# A nanobody against a DUF721 domain

The target is a DUF721 domain-containing protein from Chlamydiota, and the sequence shown may be just one domain of it. The site is a largely hydrophobic patch of β-strands beside a helix. All structures and binding outcomes here come from computation, and none has been measured.

Target sequence: MLSDVLVKIRETQQDRPDLVLAAWPEVIGPQLSTMTQAVSFSEGVLLVKVKNSTLHSLLSQHDKGKIIAGLKARFPRLQIENILFRIG

Starting nanobody: EVQLVESGGGLVQAGGSLRLSCVASGINIGNHELAWYRQPPGNERDWVATIDGDKTYYADSVKGRFTVSRDNAKNTLYLQMNSLEPEDTATYYCWDENYGIWGQGTLVTVSS

This is the structural model for those sequences.
């Protein structure tokens, strides 16, 4: 009874940024996971650090939609507006 | 030739304000993704703020103090910096994602 209530409280929490960040390597794949780092997820924006400007341009211009779809497949209720890539 | 040229840096006391400009030539910045980065002395280049279309994004350390904006008629990106702290001391660079180019930087020094 009490444990069921606690589980439902945790299941109804929509804002689990720690889980979104932890999923990054699986979504982006092993080749890119060593060159990227999910840093924060707040207010619908996932912030990702990338090693260089070439990778920034590639991910920003070509892969962002695929990455968002992968995150939503893992977190169906995810409210994600954008992925912001930063160099550094 | 495509160039970004930053200006407006200088020496300012803590608590003060500066506005940085980044003038583009050879391109039209339009709705490009544009950003400000800064490199503190002896440190790596850090992200500060981004404008992409009508949306703006800020590093946590500058949120509420800095405002990024652009004026497409002047082909210029701006960074309004308020409530400056000594930790804001750095060379500030603008960056255009669509062309993958950097400016040469403008030095901001914040004294206590």
């Amino acid at each position: 009874m009490l444990s069921d209530v606690l589980v439902k409280i945790r299941e109804t929490q929509q804002d689990r940024p720690d889980l979104v960040l932890a999923a990054w390597p699986e979504v982006i794949g092993p080749q890119l996971s060593t060159m990227t780092q999910a840093v924060s997820f707040s207010e619908g924006v996932l912030l990702v650090k990338v090693k260089n400007s070439t990778l920034h341009s590639l991910l920003s211009q070509h892969d962002k939609g695929k990455i968002i779809a992968g995150l939503k497949a893992r977190f169906p209720r995810l409210q994600i507006e954008n992925i912001l890539f930063r160099i550094g | 030739e495509v160039q970004l040229v930053e200006s407006g840096g200088g020496l300012v006391q803590a608590g003060g304000s500066l506005r940085l400009s980044c003038v583009a030539s050879g391109i039209n910045i339009g709705n490009h993704e544009l950003a400000w980065y800064r490199q503190p002395p002896g440190n790596e280049r850090d992200w500060v703020a981004t404008i992409d279309g009508d949306k703006t994004y800020y590093a946590d350390s500058v949120k509420g103090r800095f405002t990024v904006s652009r004026d497409n008629a002047k082909n210029t990106l701006y960074l309004q910096m308020n409530s400056l702290e000594p930790e804001d001391t750095a060379t500030y660079y603008c960056w255009d994602e669509n062309y993958g180019i950097w400016g040469q930087g403008t030095l901001v020094t914040v004294s206590s």

Residues are numbered sequentially along each chain, not by an antibody scheme. Substitutions are always in the binder, and each mutant is made from, and compared with, the running best.

## The strands and the neighboring helix

At the start, the binder's framework residues Y37, W47 and W102 cover the target's L47, L84, R86 and I87. In CDR2, T50 rests on target L84, while Y57 lies against V45 and L84 and hydrogen-bonds to N82. In CDR3, W95 spans target S53, H56 and I87, and E97 contacts H56 and hydrogen-bonds to S57 and Q61.

The mutant T50R+Y57T+W95I+E97D is strongly disfavored by the calculation. It has no reliable placement, so its new contacts are unknown. Shrinking both aromatics and putting a charge beside the target's L84 plausibly undermines the hydrophobic packing.

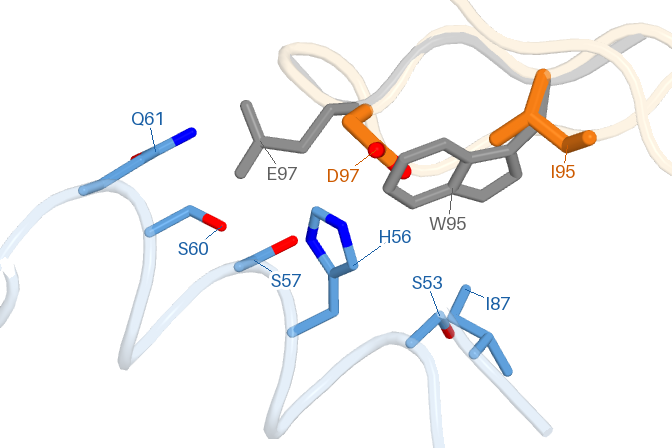
E97D and W95I, laid onto the earlier pose near target H56, Q61 and I87, with old side chains gray, new ones orange and target residues blue. Dashes in these pictures mark polar contacts in a single prediction; a bond that most other predictions lack is treated as absent in the text.

K55S+Y57L+W95F+E97Y is a much poorer predicted binder, also with an uncertain pose. Binder K55 only grazes target E81, so the likelier costs are the smaller side chains at 57 and 95 and the replacement of E97's hydrogen-bonding carboxylate.

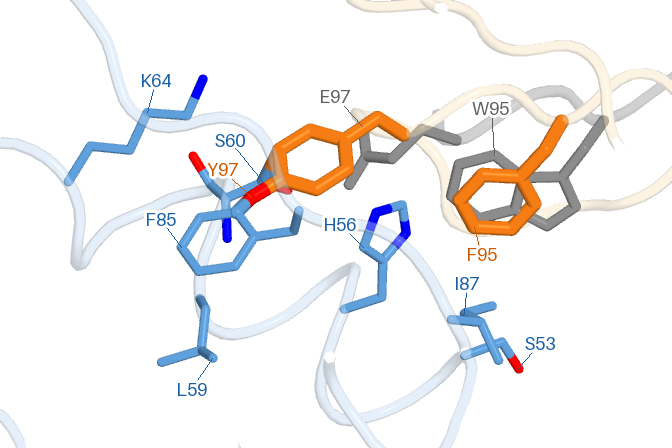
E97Y and W95F near target H56, S60, K64 and I87.

With E33A+T50W+Y57H+W95A, the modelled interaction gets far weaker, and no dependable pose emerges. Alanine cannot fill W95's place between helix and strand, and tryptophan may crowd the target's L84, though these effects cannot be separated.

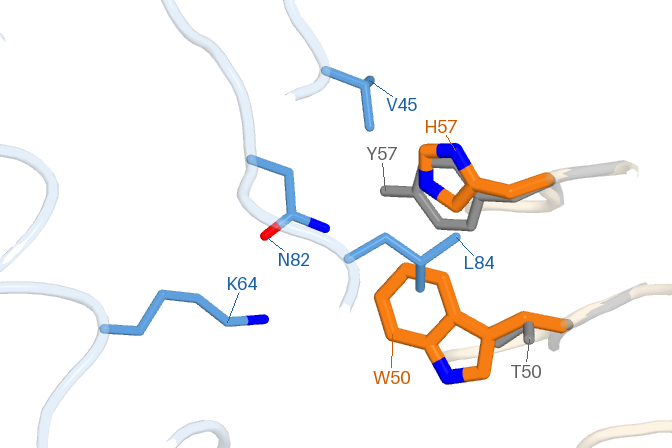
Y57H and T50W, laid onto the earlier pose near target V45, N82 and L84.

Y57L+N98G is expected to reduce affinity sharply, and its placement is unresolved. Binder N98 only brushes target Q61, so suspicion falls on leucine, which cannot make Y57's hydrogen bond to target N82. Glycine could also loosen CDR3.

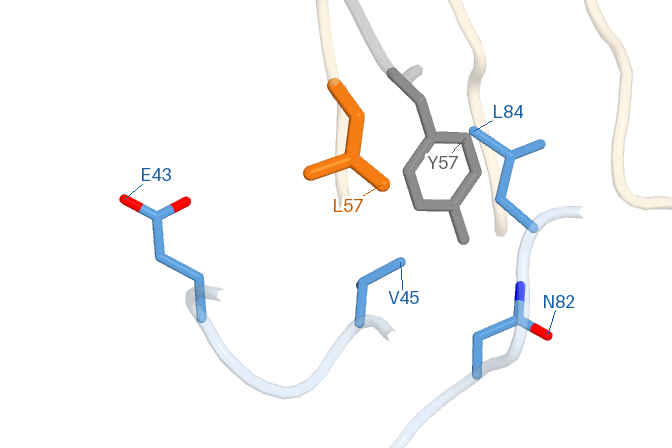
Y57L near target E43, V45, N82 and L84.

The calculation strongly disfavors E33Q+Y57Q+W95I+N98Q and offers no trustworthy pose. Binder E33 and N98 make only marginal contacts, so removing the two well-packed rings is the more likely cause.

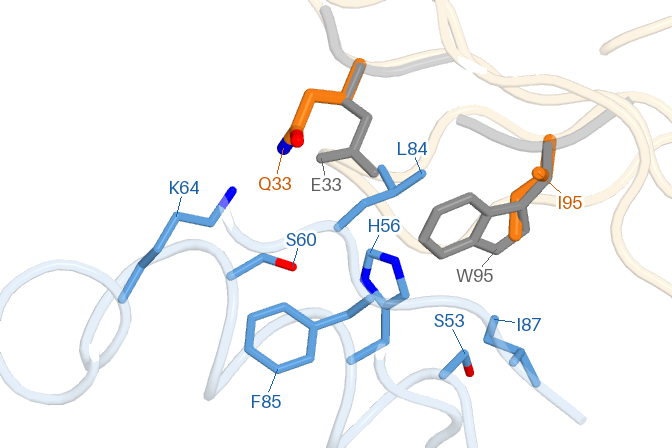
E33Q and W95I, laid onto the earlier pose near target H56, L84 and I87.

E33Y+Y57T+E97D+N98L is a far poorer predicted binder, with no settled position despite keeping W95. Every mutant so far replaces Y57, which suggests, without isolating it, that this tyrosine anchors the starting design to the strands.

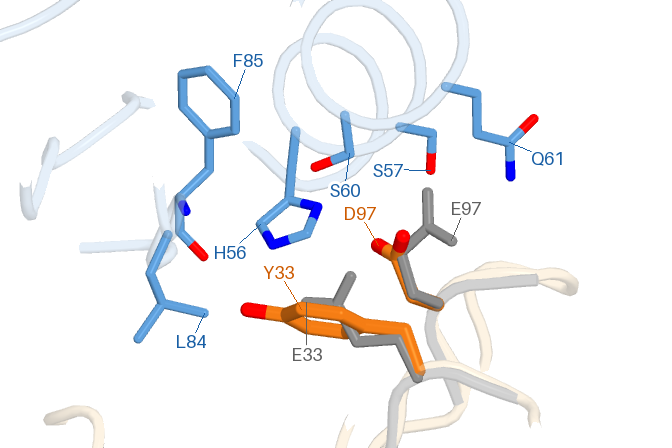
E97D and E33Y, laid onto the earlier pose near target H56, Q61 and L84.

## The strand edge around N82

For D52Y+G100N, the modelled interaction gets much stronger. Neither original residue has a lasting target contact. Y52 now lies across target V45, E81, N82 and L84 and hydrogen-bonds to E81 and N82, while N100 hydrogen-bonds to S57 and leans on Q61. Tyrosine seems suited to this edge, offering a ring to the hydrophobic residues and a hydroxyl to the polar ones, though the gain belongs to the pair.

The pose shifts too. Binder E33 gains a salt bridge to target K64 and contact with L84, and binder K55 reaches E43. Binder W47 leaves target L47 and L84, and T50 loosens from L84. This mutant becomes the running best.

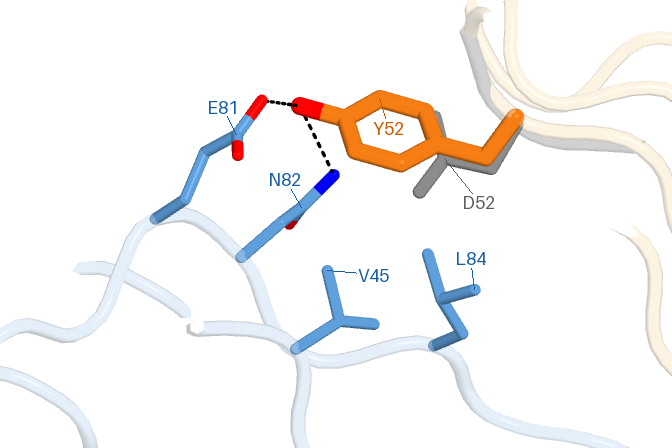
D52Y near target V45, E81, N82 and L84, with the old binder laid onto the new pose.

E33Q+T50I+Y52F+E97Q is disfavored by the calculation. F52 keeps the ring's packing but loses the hydrogen bonds to target E81 and N82. Both glutamines trade salt bridges with target K64 for hydrogen bonds, and I50 only skims the strands. Weaker polar interactions are a reasonable explanation, despite added contacts from Q97 to target S60 and from W47 to target G88.

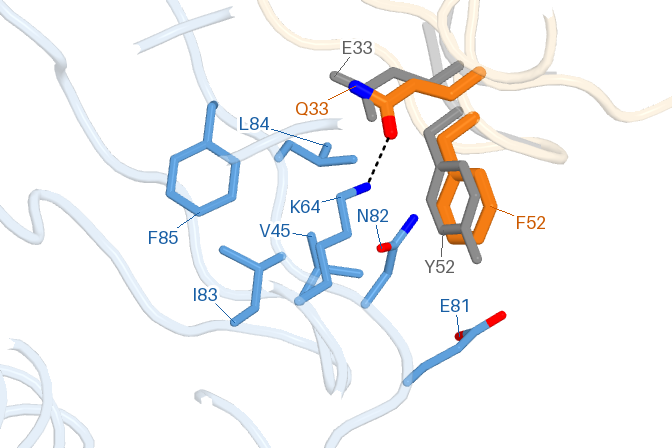
Y52F and E33Q near target V45, K64, E81, N82 and L84.

## CDR1 and the hydrophobic patch under CDR2

N28T+H32D is expected to enhance affinity. Neither position holds a steady contact with the target before or after, so the contacts do not explain the gain. Both substitutions join the running best.

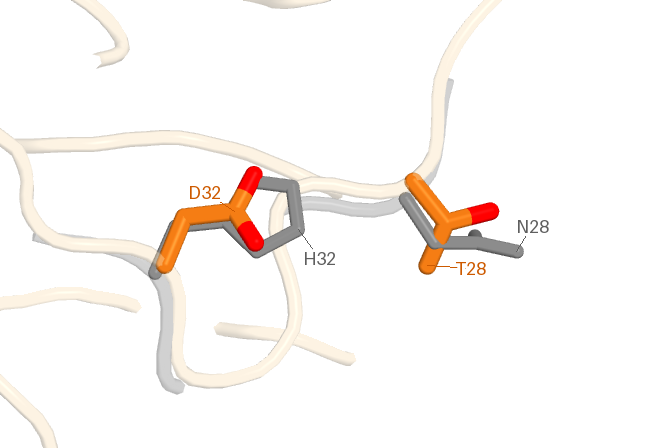
N28T and H32D, with no target residue close enough to be drawn.

T50G+Y52T+Y57L+E97D is a poorer predicted binder. T52 keeps target V45 and the bond to N82 but gives up E81 and L84. D97 exchanges the K64 salt bridge and a backbone bond with Q61 for hydrogen bonds to target H56 and S60, and binder K55 loses its salt bridge to E81. L57 covers target V45, L47 and L84, whereas Y57 in this pose covers only L84, but the gains apparently do not offset the losses.

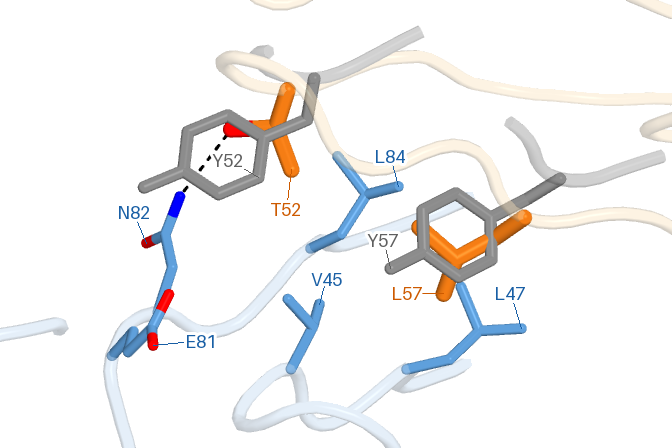
Y52T and Y57L near target V45, L47, E81, N82 and L84.

The modelled interaction gets weaker with K55M+Y57W. W57 extends the contact from target L84 to V45 and L47. M55 stays against target E43 and V45 but cannot form lysine's salt bridge to E81, a loss that may outweigh the wider packing here.

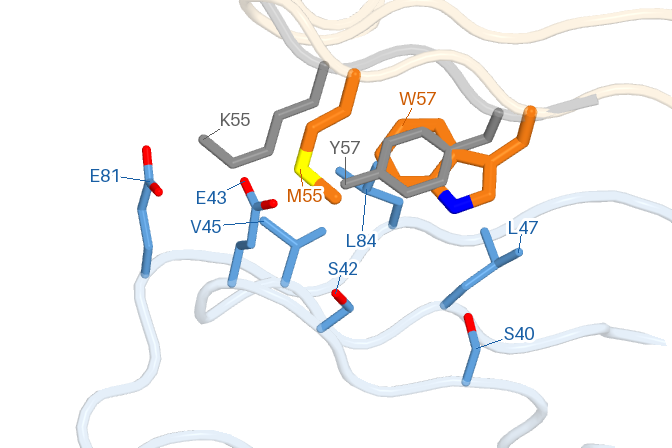
Y57W and K55M near target E43, V45, L47, E81 and L84.

K55I+Y57W+E97T+Y99A is favored by the calculation. W57 again covers target V45, L47 and L84, and I55 rests on E43 and V45. T97 gives up its predecessor's bonds to target Q61 and K64 and settles against H56, while W95 moves from S60 to I87. Position 99 has no steady contact either way. Binder N100 loses its packing with target Q61, and the salt bridges from positions 33 and 55 disappear, so those bridges seem dispensable when the packing is suitable.

The previous mutant also has W57, so the difference lies in I55, T97, A99 or their combination. All four substitutions are carried forward in the new running best.

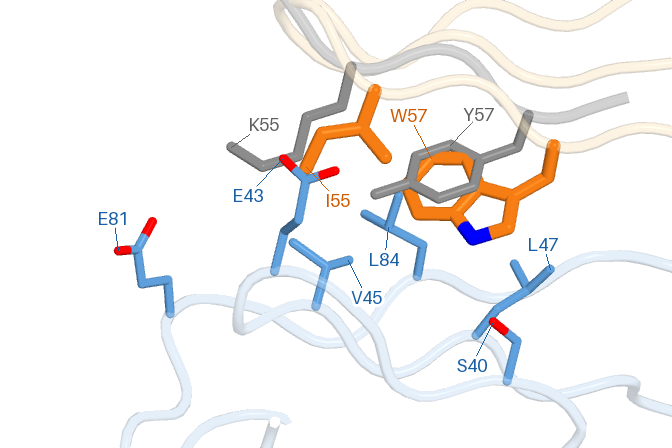
Y57W and K55I near target E43, V45, L47, E81 and L84.

## The span from L84 to H56

E33V+W95H is expected to reduce affinity. Binder E33 lies against target L84, and W95 bridges H56 and I87. The mutant adopts a different pose, with V33 against the target's N52, T54 and L55 and H95 making no lasting contact. The smaller, more polar ring may be unable to hold helix and strand together.

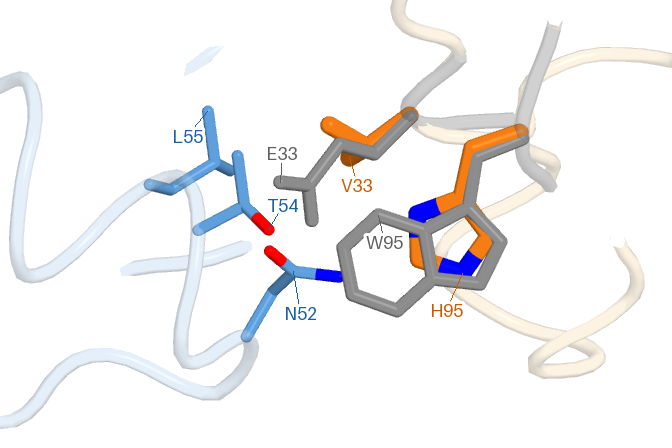
E33V and W95H, with the old binder laid onto the new pose and target N52, T54 and L55 drawn.

E33Y+Y52F is a much poorer predicted binder and cannot be placed reliably. Phenylalanine lacks the hydroxyl that can bond to target N82. An earlier mutant with F52 still had a defined pose, so a bulky tyrosine beside target L84 may add to the damage.

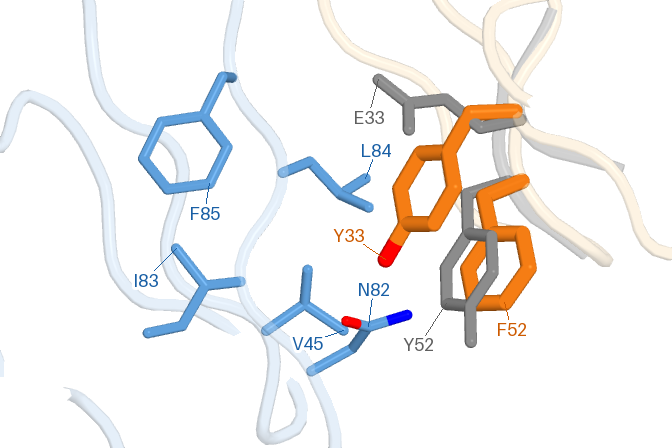
Y52F and E33Y, laid onto the earlier pose near target V45, N82 and L84.

With I55V+T97Q, the modelled interaction gets weaker. The shorter V55 leaves target V45 and only grazes E43. Q97 trades packing against target H56 for hydrogen bonds with S60 and Q61, and W95 slips from I87 to S60. The salt bridge from binder E33 to K64 returns, as does N100's contact with Q61, which suggests that these are worth less than the lost packing.

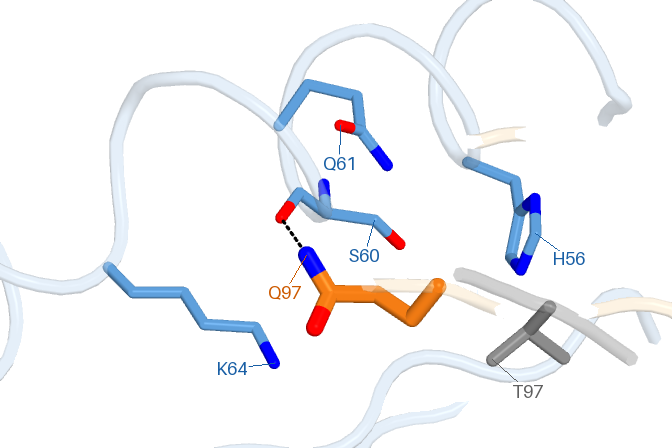
T97Q near target H56, S60, Q61 and K64.

The calculation strongly disfavors Y52S+W57K, leaving its pose uncertain. Both rings over target V45 and L84 are gone. Serine is probably too small to cover them, and lysine brings a charge to a hydrophobic surface.

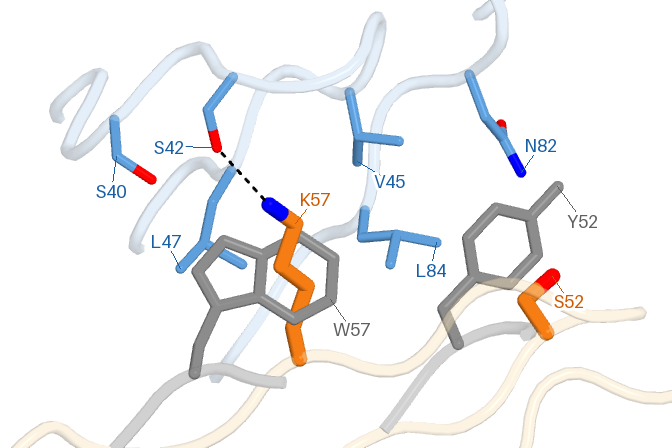
W57K and Y52S near target V45, L47, N82 and L84.

E33L+T97N is expected to reduce affinity greatly. The contacts with target L84 and H56 give way to a different pose, where L33 meets the target's L55 and N97 only brushes its N52, T54 and L55. As with V33, a hydrophobic residue at 33 may encourage this arrangement, though neither is tested alone.

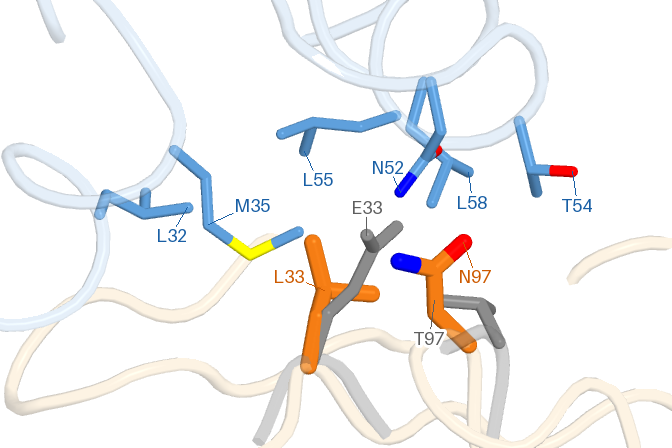
E33L and T97N, with the old binder laid onto the new pose and target N52, T54 and L55 drawn.

E33D+Y52M is a far poorer predicted binder, with no credible pose. Aspartate keeps the charge but may fall short of target L84, while methionine offers neither the ring nor the hydroxyl that suit the surface around N82.

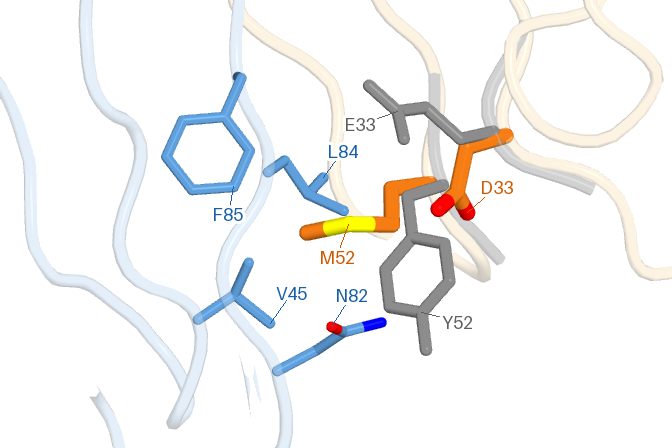
Y52M and E33D, laid onto the earlier pose near target V45, N82 and L84.

## The whole interface

The best design overall is N28T+H32D+D52Y+K55I+Y57W+E97T+Y99A+G100N. It is a far better predicted binder than the start, and its interface is modelled with confidence.

Final nanobody: EVQLVESGGGLVQAGGSLRLSCVASGITIGNDELAWYRQPPGNERDWVATIYGDITWYADSVKGRFTVSRDNAKNTLYLQMNSLEPEDTATYYCWDTNANIWGQGTLVTVSS

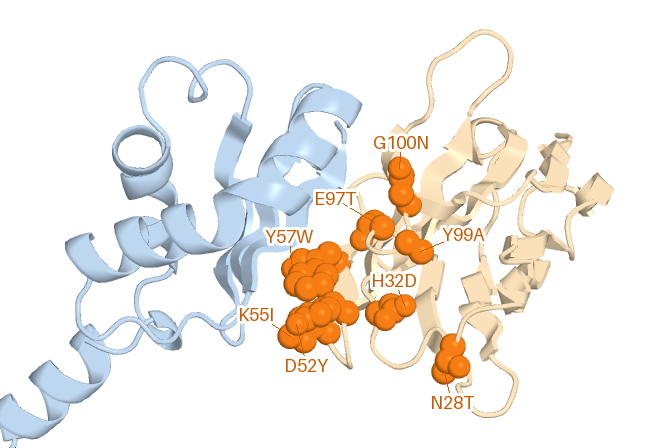
The final complex, with the target pale blue, the binder pale orange and side chains that differ from the start as orange spheres.

The predictions favor broad cover of the target's V45, L47 and L84 by CDR2. That means tyrosine at binder position 52, which also hydrogen-bonds to N82, and a large aromatic at 57, supported by isoleucine at 55 against E43 and V45. On the helix side, they favor tryptophan at 95 to bridge target H56 and I87, and a compact threonine at 97 against H56. Binder E33 is best kept beside L84. In the framework, Y37 lies against target I87 and hydrogen-bonds to its backbone, and W47 rests on R86.

The predictions disfavor mutants that remove the rings at 52, 57 or 95, drop the hydroxyl at 52, put a charge over the hydrophobic patch, replace E33, or trade packing for polar contacts along the helix. Because every substitution is tested alongside others, these preferences are firmer for the combinations than for any single residue.